# Antibody substitutions against a Nif11 domain-containing protein

The target is a Nif11 domain-containing protein from Synechococcales.

Target sequence: MARDELHPGGFSMSKQQLEQFLDKAAGSVSLKQQIDQCGTDNACLVALGRENGHTFSAATVSRWQRDHV

Starting antibody Fv, numbered sequentially along each chain: VH: EVQLVQSGAEVKKPGASVKVSCKASGYTFTFEYMHWVRQAPGQGLEWIGYILPGLGLATYRRKFQGRVTMTADTSTSTVYMELSSLRSEDTAVYYCARKNEEKTSVSGFAYWGQGTLVTVSS VL: DVQVTQSPSSLSASVGDRVTITCRSSQSLLDDDGDYDLSWYLHKPGKAPQLLIYEASNRFSGVPDRFSGSGSGTDFTLTISSLQPEDFATYYCQQRYNVRLTFGQGTKVEIK

Computed backbone of the complex, before any changes:
């Protein structure tokens, strides 16, 4: 089970990390392309986020997408 | 307050392309998905795809993959949908639409553009 | 992809009638938050579609209380308790469970 899913503020902190990653990506052609290559694979996005200094769970990605789509 | 204003009607020949615009106002544009939906005469609503404007990332219905391209210009808060290799079956009213930005309370498409009629005829 | 199918395709009714429209999905629409990702829309010629119901049973702001949604899993219903003259339109369900959204084929409600 992901660490942030077991904590009372965990999804909120993970969501914040995801949003910071997306803000970073909006200013980077390279990151936009890498995110595009993940397609709908949330594990790919989680790994890419970690590689770029942001830790968030696949559940956070799914919830963020549902809240925005 | 949220408004979606689309470009005007288009008449095209088969094989051509069309680019429809949707200018948004009244909300933070960058990370709110924009959808495109069409309705051909005598047919139901058909979802085409969506774009996340700040990243320029789009997902399309499989039947449109390869013929549709969605783009966004965040400086003008405008999204575009381009459909290529037009056929008579592409004659339809095209709508942009999005959900309410109050994420946890409303999940359906609360906001719609006025629609753009695209007519494909020889 | 998730498919949704409406029934009936059309119906004739009089003002004051109770109208029931069903929507069936090819798989459960229950998401990980416990919500059913199904919406209902009203559409009249020459106008943009209007949201009626979201998450299967929640009435959107400003929608009259004669409209109600119900159902769970794969089977969903839109009910108009007493049809009004402005309710003659085409109604669509839409699944929002998958990243690629799908509308039902529509149910046209016509004057008898």
């Amino acid at each position: 089970m992901a660490r942030d899913e077991l904590h009372p503020g965990g999804f909120s902190m993970s969501k914040q990390q995801l949003e910071q990653f997306l803000d970073k990506a909006a200013g980077s052609v390279s990151l936009k392309q890498q995110i595009d290559q993940c397609g709908t694979d949330n594990a790919c996005l989680v790994a890419l986020g970690r590689e770029n200094g942001h830790t968030f769970s696949a559940a956070t990605v799914s919830r963020w997408q549902r809240d925005h789509v | 307050e949220v408004q979606l204003v689309q470009s005007g009607a288009e008449v095209k020949k088969p094989g051509a392309s069309v680019k429809v615009s949707c200018k948004a106002s009244g909300y933070t544009f960058t990370f709110e998905y924009m959808h495109w939906v069409r309705q051909a005469p005598g047919q139901g609503l058909e979802w085409i795809g969506y774009i996340l404007p700040g990243l320029g990332l789009a997902t399309y219905r499989r039947k449109f993959q390869g013929r549709v391209t969605m783009t966004a210009d965040t400086s003008t808060s405008t999204v575009y949908m381009e459909l290529s290799s037009l056929r008579s079956e592409d004659t339809a009213v095209y709508y942009c639409a999005r959900k309410n930005e109050e994420k946890t309370s409303v999940s359906g498409f609360a906001y719609w553009g006025q629609g753009t009629l695209v007519t494909v005829s020889s | 992809d998730v498919q949704v199918t409406q029934s009936p395709s059309s119906l004739s009714a009089s003002v004051g009638d109770r109208v029931t429209i069903t929507c069936r999905s090819s798989q459960s629409l229950l998401d990980d938050d416990g919500d059913y990702d199904l919406s209902w829309y009203l559409h009249k010629p020459g106008k943009a579609p209007q949201l009626l119901i979201y998450e299967a049973s929640n009435r959107f702001s400003g929608v009259p209380d004669r409209f109600s949604g119900s159902g769970s899993g794969t089977d969903f219903t839109l009910t108009i308790s007493s049809l009004q003259p402005e309710d003659f339109a085409t109604y669509y369900c839409q699944q929002r469970y998958n990243v690629r959204l799908t509308f039902g084929q529509g149910t046209k409600v016509e004057i008898k």

All structures here are computer models, and all effects on binding are predicted from them rather than measured.

## 1. Light-chain D37L

The predicted affinity conferred by light-chain D37L roughly equals that of the starting design. Asp37, in CDR-L1, only grazes target Arg66, whereas leucine rests against it. The added contact may simply offset the loss of a negative charge near the arginine. The starting design remains the current lead.

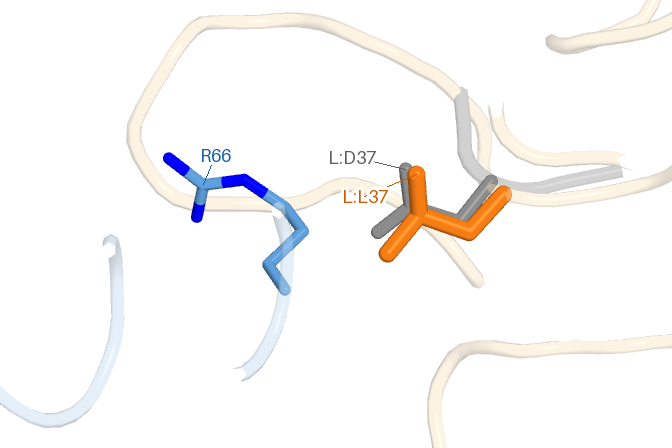
Light-chain D37L beside target Arg66, with the old side chain in gray, the new one in orange and the target in blue. Here and below, any dashes link polar atoms that lie close in one sampled model; a bond that most other predictions lack is treated as absent in the text.

## 2. Heavy-chain Y33M

As modelled, heavy-chain Y33M is a large loss for binding. Tyr33, in CDR-H1, lies against target Trp64, His68 and the terminal Val69. The methionine mutant cannot be placed reliably on the target, so its contacts are unknown. A flexible thioether is probably a poor replacement for a broad, rigid ring on this partly aromatic surface. Tyr33 stays.

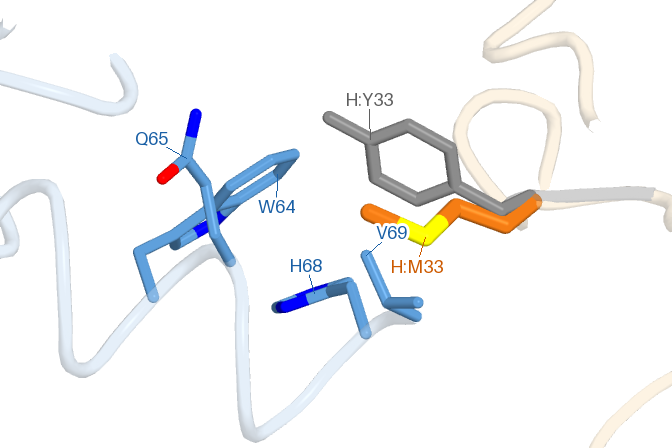
Heavy-chain Y33M laid onto the earlier design's pose, with target Trp64, Gln65, His68 and Val69.

## 3. Heavy-chain K99N

The expected effect of heavy-chain K99N on affinity is strongly detrimental. Lys99, in CDR-H3, donates a hydrogen bond to the backbone of target Asp67 and runs alongside Asp67, His68 and Val69. With asparagine, no dependable binding arrangement emerges. The end of a helix exposes carbonyl oxygens that suit a long, positive side chain, and a short, neutral amide plausibly lacks both the reach and the charge. Lys99 is retained.

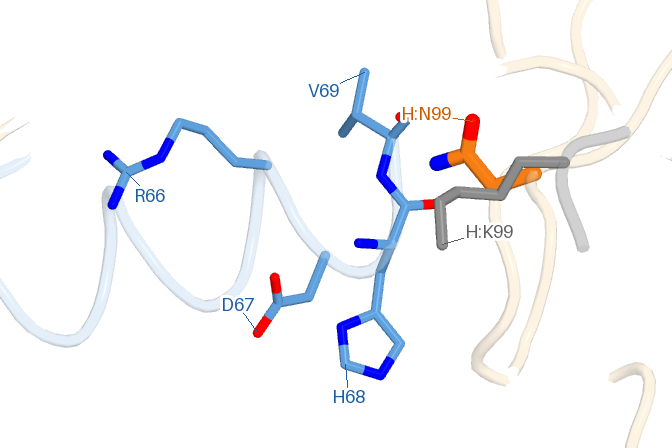
Heavy-chain K99N with target Arg66, Asp67, His68 and Val69.

## 4. Heavy-chain E32Y

With heavy-chain E32Y, affinity for the target is predicted to decrease sharply. Glu32, in CDR-H1, makes only glancing contact with target His68, and the mutant's position on the target is uncertain. So slight a contact does not explain so large a loss. The substitution is set aside.

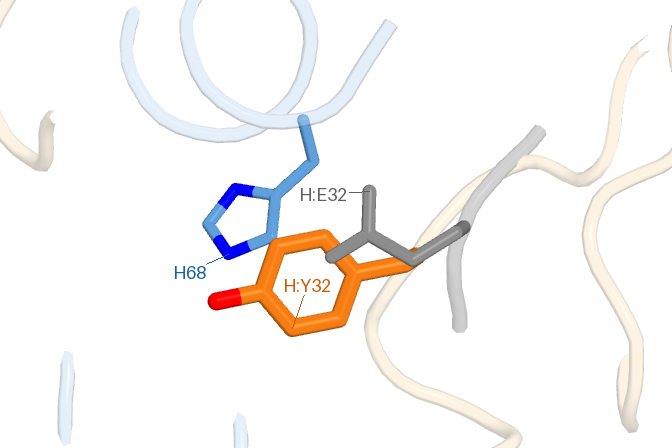
Heavy-chain E32Y with target His68.

## 5. Heavy-chain L55Y

Once heavy-chain L55Y is introduced, the antibody is expected to bind much more loosely. Leu55, in CDR-H2, sits against Ala25 and Ala26 on a target helix. The tyrosine mutant yields no trustworthy complex. Alanines allow close approach to a helix, and a spot that fits leucine may leave too little room for a phenol ring. The current lead is unchanged.

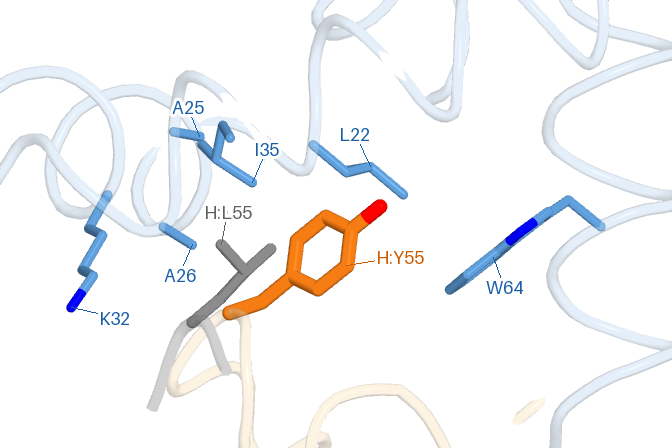
Heavy-chain L55Y laid onto the earlier design's pose, with target Leu22, Ala25, Ala26, Lys32, Ile35 and Trp64.

## 6. Heavy-chain L55F

The computed affinity conferred by heavy-chain L55F falls far behind that of the current lead. Leucine's fit against target Ala25 and Ala26 again gives way to an uncertain placement. Because phenylalanine has no hydroxyl, the likelier difficulty in both mutants is the size or flat shape of the ring. Leu55 stays.

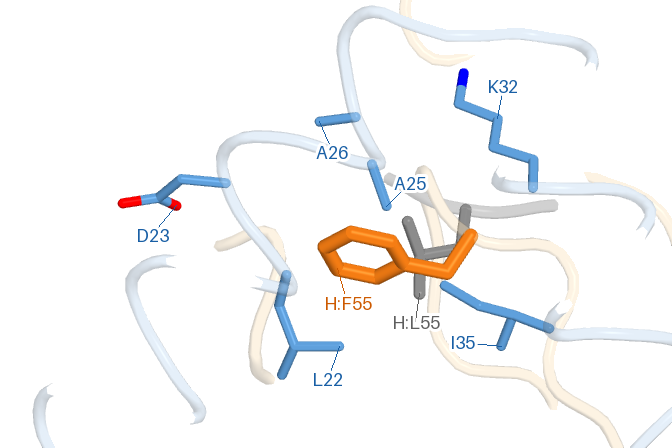
Heavy-chain L55F with target Leu22, Asp23, Ala25, Ala26, Lys32 and Ile35.

## 7. Heavy-chain G54K

Judged by the predictions, heavy-chain G54K is a gain for binding. Gly54, in CDR-H2, scarcely reaches target Ala26 and Lys32. Lysine lies along target Asp23 and Ala26 and forms a salt bridge with Asp23. Nearby, heavy-chain Phe31 exchanges its contact with target Asp23 for one with Glu19, and heavy-chain Leu52 loses touch with target Trp64.

The benefit probably draws on both parts of lysine: its methylene groups cover the helix surface while its charged tip pairs with the carboxylate. This mutant becomes the current lead.

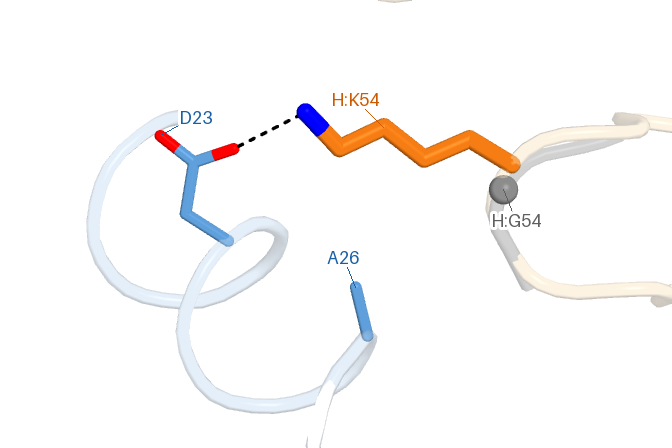
Heavy-chain G54K with target Asp23 and Ala26.

## 8. Heavy-chain E101T

The predicted effect of heavy-chain E101T on affinity is beneficial. Glu101, in CDR-H3, has no lasting contact with the target, whereas threonine settles against target His68. Other contacts appear along the same helix: heavy-chain Thr104 meets target Asp67, light-chain Val99 meets target Gln65, and light-chain Arg96 hydrogen-bonds to the backbone of target Arg66.

A compact, neutral residue may let the loop approach more closely than a glutamate can, given the negative charge of target Asp67. E101T joins G54K in the current lead.

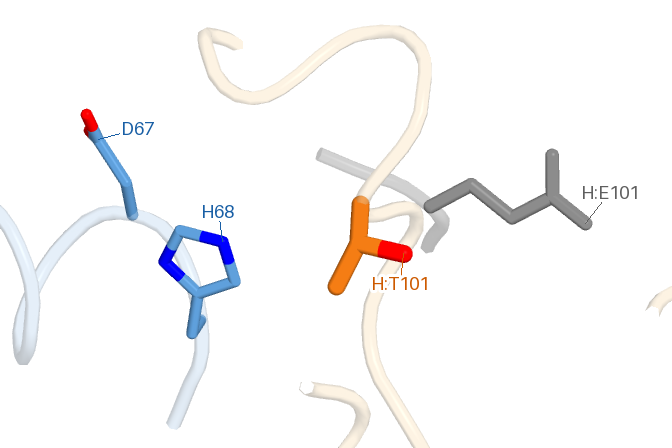
Heavy-chain E101T with target Asp67 and His68.

## 9. Heavy-chain K99R

With heavy-chain K99R, affinity is expected to stay about where it is. Arginine keeps lysine's hydrogen bond to the backbone of target Asp67 and adds bonds to the backbones of Arg66 and Val69, but gives up the packing against Val69. Light-chain Asp32 also gains a salt bridge with target Arg66.

Either long cation seems to suit this site. Extra hydrogen bonds need not bring a net gain, since polar groups must shed water to form them. The current lead keeps lysine.

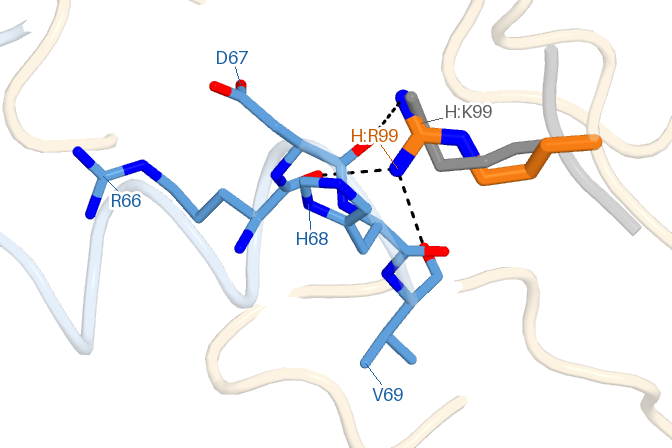
Heavy-chain K99R with target Arg66, Asp67, His68 and Val69.

## 10. Heavy-chain K54R

Once heavy-chain K54R is made, the antibody is predicted to bind much as before. Arginine, like lysine, forms a salt bridge with target Asp23 and contacts Ala26. This suggests that the position needs a positive charge on a long arm, with the form of the charged group mattering little. Lys54 is carried forward.

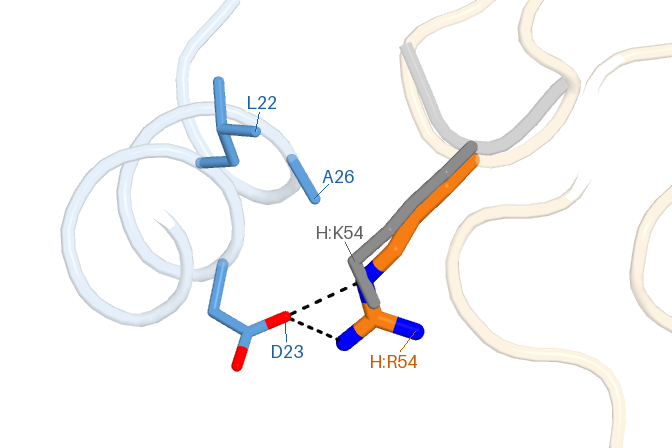
Heavy-chain K54R with target Leu22, Asp23 and Ala26.

## 11. Heavy-chain K54N

The modelled affinity conferred by heavy-chain K54N trails that of the current lead by a wide margin. Asparagine loses the salt bridge with target Asp23 and, like the original glycine, merely brushes Ala26 and Lys32. Heavy-chain Phe31 shifts back from target Glu19 to Asp23, heavy-chain His35 parts from target Val69, and light-chain Arg96 loses its bond to the backbone of target Arg66.

Light-chain Val99 regains contact with target Thr40, apparently without compensating. The result supports a need for reach and charge together, and Lys54 stays.

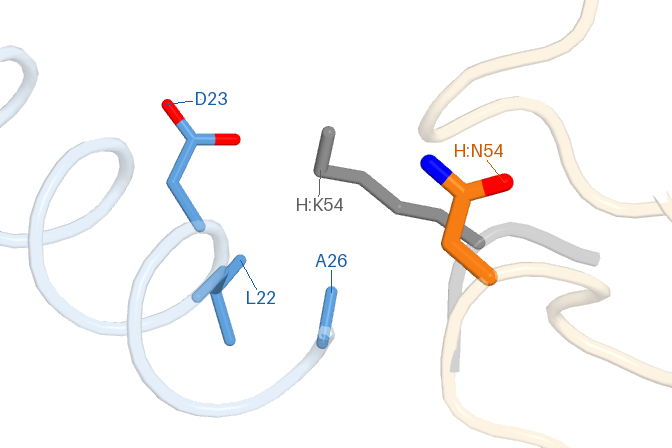
Heavy-chain K54N with target Leu22, Asp23 and Ala26.

## 12. Heavy-chain F31Y

As computed, heavy-chain F31Y makes little difference to binding. Phe31, in CDR-H1, nestles against target Glu19, Leu22 and Trp64. Tyrosine preserves these contacts, reaches target His68, and hydrogen-bonds to target Asp23 and the backbone of Glu19. The shared ring probably does most of the work, with the hydroxyl's new bonds roughly replacing those it would make to water. The current lead keeps Phe31.

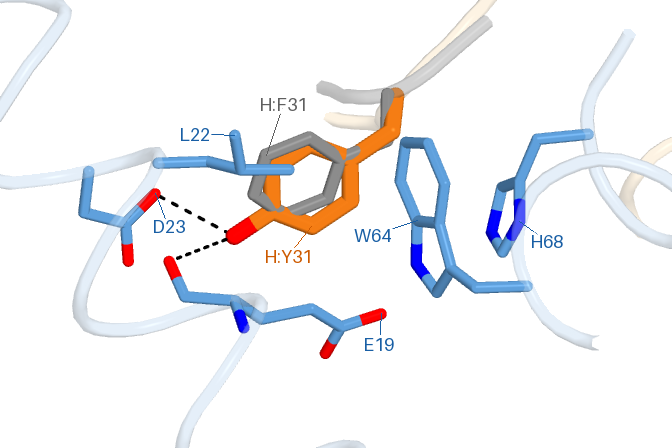
Heavy-chain F31Y with target Glu19, Leu22, Asp23, Trp64 and His68.

## 13. Heavy-chain K99L

The predicted effect of heavy-chain K99L on affinity is severely detrimental. Where lysine follows target Asp67, His68 and Val69 and bonds to the Asp67 backbone, leucine gives no well-defined complex. Both polar asparagine and nonpolar leucine fare badly here while arginine is tolerated, which points to a need for a long, positively charged hydrogen-bond donor. Lys99 remains.

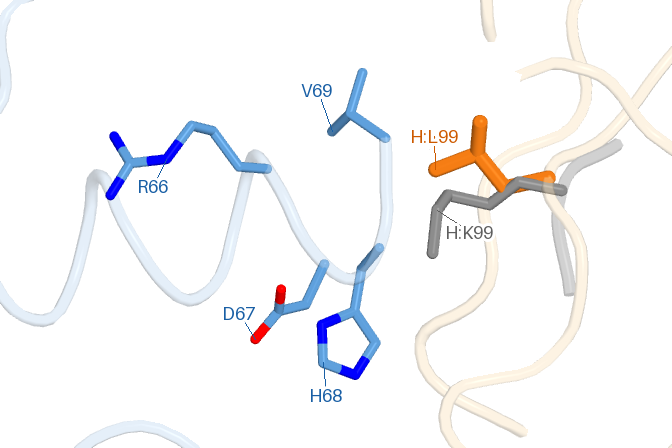
Heavy-chain K99L with target Arg66, Asp67, His68 and Val69.

## 14. Heavy-chain L52F

With heavy-chain L52F, affinity for the target is expected to increase. In the current lead, Leu52 of CDR-H2 has no consistent partner on the target. Phenylalanine reaches both target Leu22 and Trp64, which lie on different helical segments. Heavy-chain Lys54 also gains contact with target Leu22, and heavy-chain Leu55 with target Ile35.

The ring appears to fill a hydrophobic space that leucine leaves open. L52F is added to the current lead.

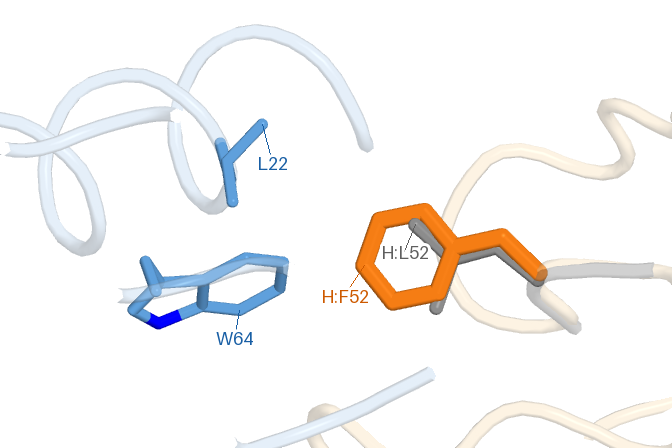
Heavy-chain L52F with target Leu22 and Trp64.

## 15. Heavy-chain F52W

Once heavy-chain F52W is in place, the antibody is predicted to bind far more loosely. Tryptophan still touches target Leu22 and Trp64, but heavy-chain Lys54, Leu55 and Thr101 lose their respective contacts with target Leu22, Ile35 and His68. In exchange, heavy-chain Lys99 bonds to the backbone of target Arg66, and light-chain Asp33 forms a salt bridge with target Arg63.

The larger indole may overfill the space and prop its neighbors away from the target. Phe52 is retained.

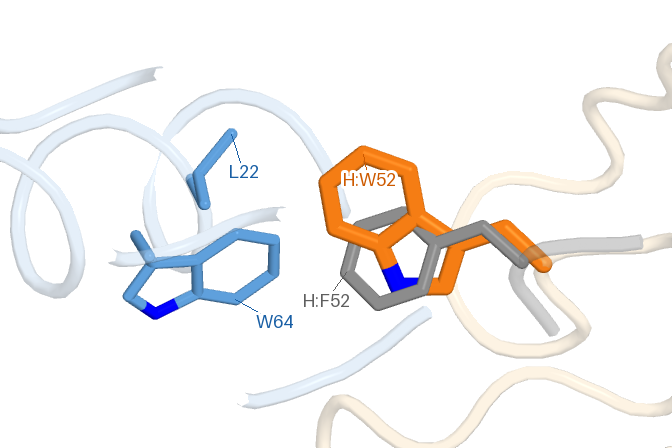
Heavy-chain F52W with target Leu22 and Trp64.

## The final design and what the target favors

The best design of the series is mutant 14, which carries heavy-chain L52F, G54K and E101T. It is predicted to bind far better than the starting design, and its interface is modelled with confidence.

Final sequence: VH: EVQLVQSGAEVKKPGASVKVSCKASGYTFTFEYMHWVRQAPGQGLEWIGYIFPKLGLATYRRKFQGRVTMTADTSTSTVYMELSSLRSEDTAVYYCARKNTEKTSVSGFAYWGQGTLVTVSS VL: DVQVTQSPSSLSASVGDRVTITCRSSQSLLDDDGDYDLSWYLHKPGKAPQLLIYEASNRFSGVPDRFSGSGSGTDFTLTISSLQPEDFATYYCQQRYNVRLTFGQGTKVEIK

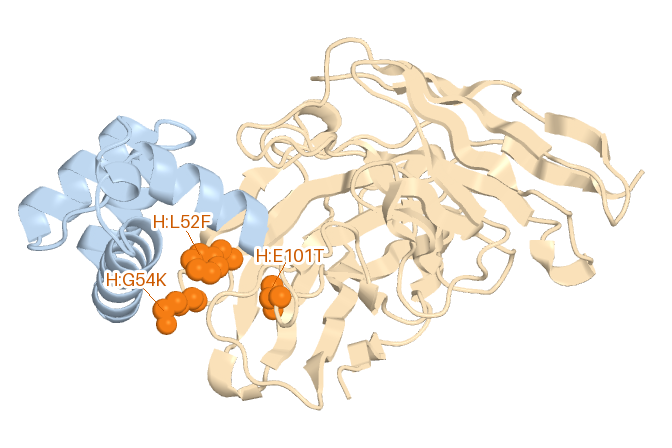
The whole final complex, with the target in pale blue, the antibody in pale orange and the side chains of heavy-chain L52F, G54K and E101T as orange spheres.

The predictions favor an aromatic center around target Leu22 and Trp64, supplied by the heavy chain: phenylalanine or tyrosine at 31, tyrosine at 33 and phenylalanine at 52. Beside it, they favor lysine or arginine at heavy-chain 54 to pair with target Asp23, and leucine at heavy-chain 55 against target Ala25 and Ala26.

At the target's C-terminal end, they favor lysine or arginine at heavy-chain 99 to engage the backbone, and neutral threonine over glutamate at heavy-chain 101, next to target His68. Heavy-chain His35 and Tyr50 flank target Val69, light-chain Asp33 pairs with target Arg66, and light-chain Arg96 bonds to the nearby target backbone, although no mutant tests these positions.

The substitutions to avoid, by the same predictions, all lie in the heavy chain: shorter, uncharged residues at 54 or 99, aromatic rings at 55, tryptophan at 52, methionine at 33 and tyrosine at 32. Matching size and charge to each site appears to count for more than adding bulk or hydrogen bonds.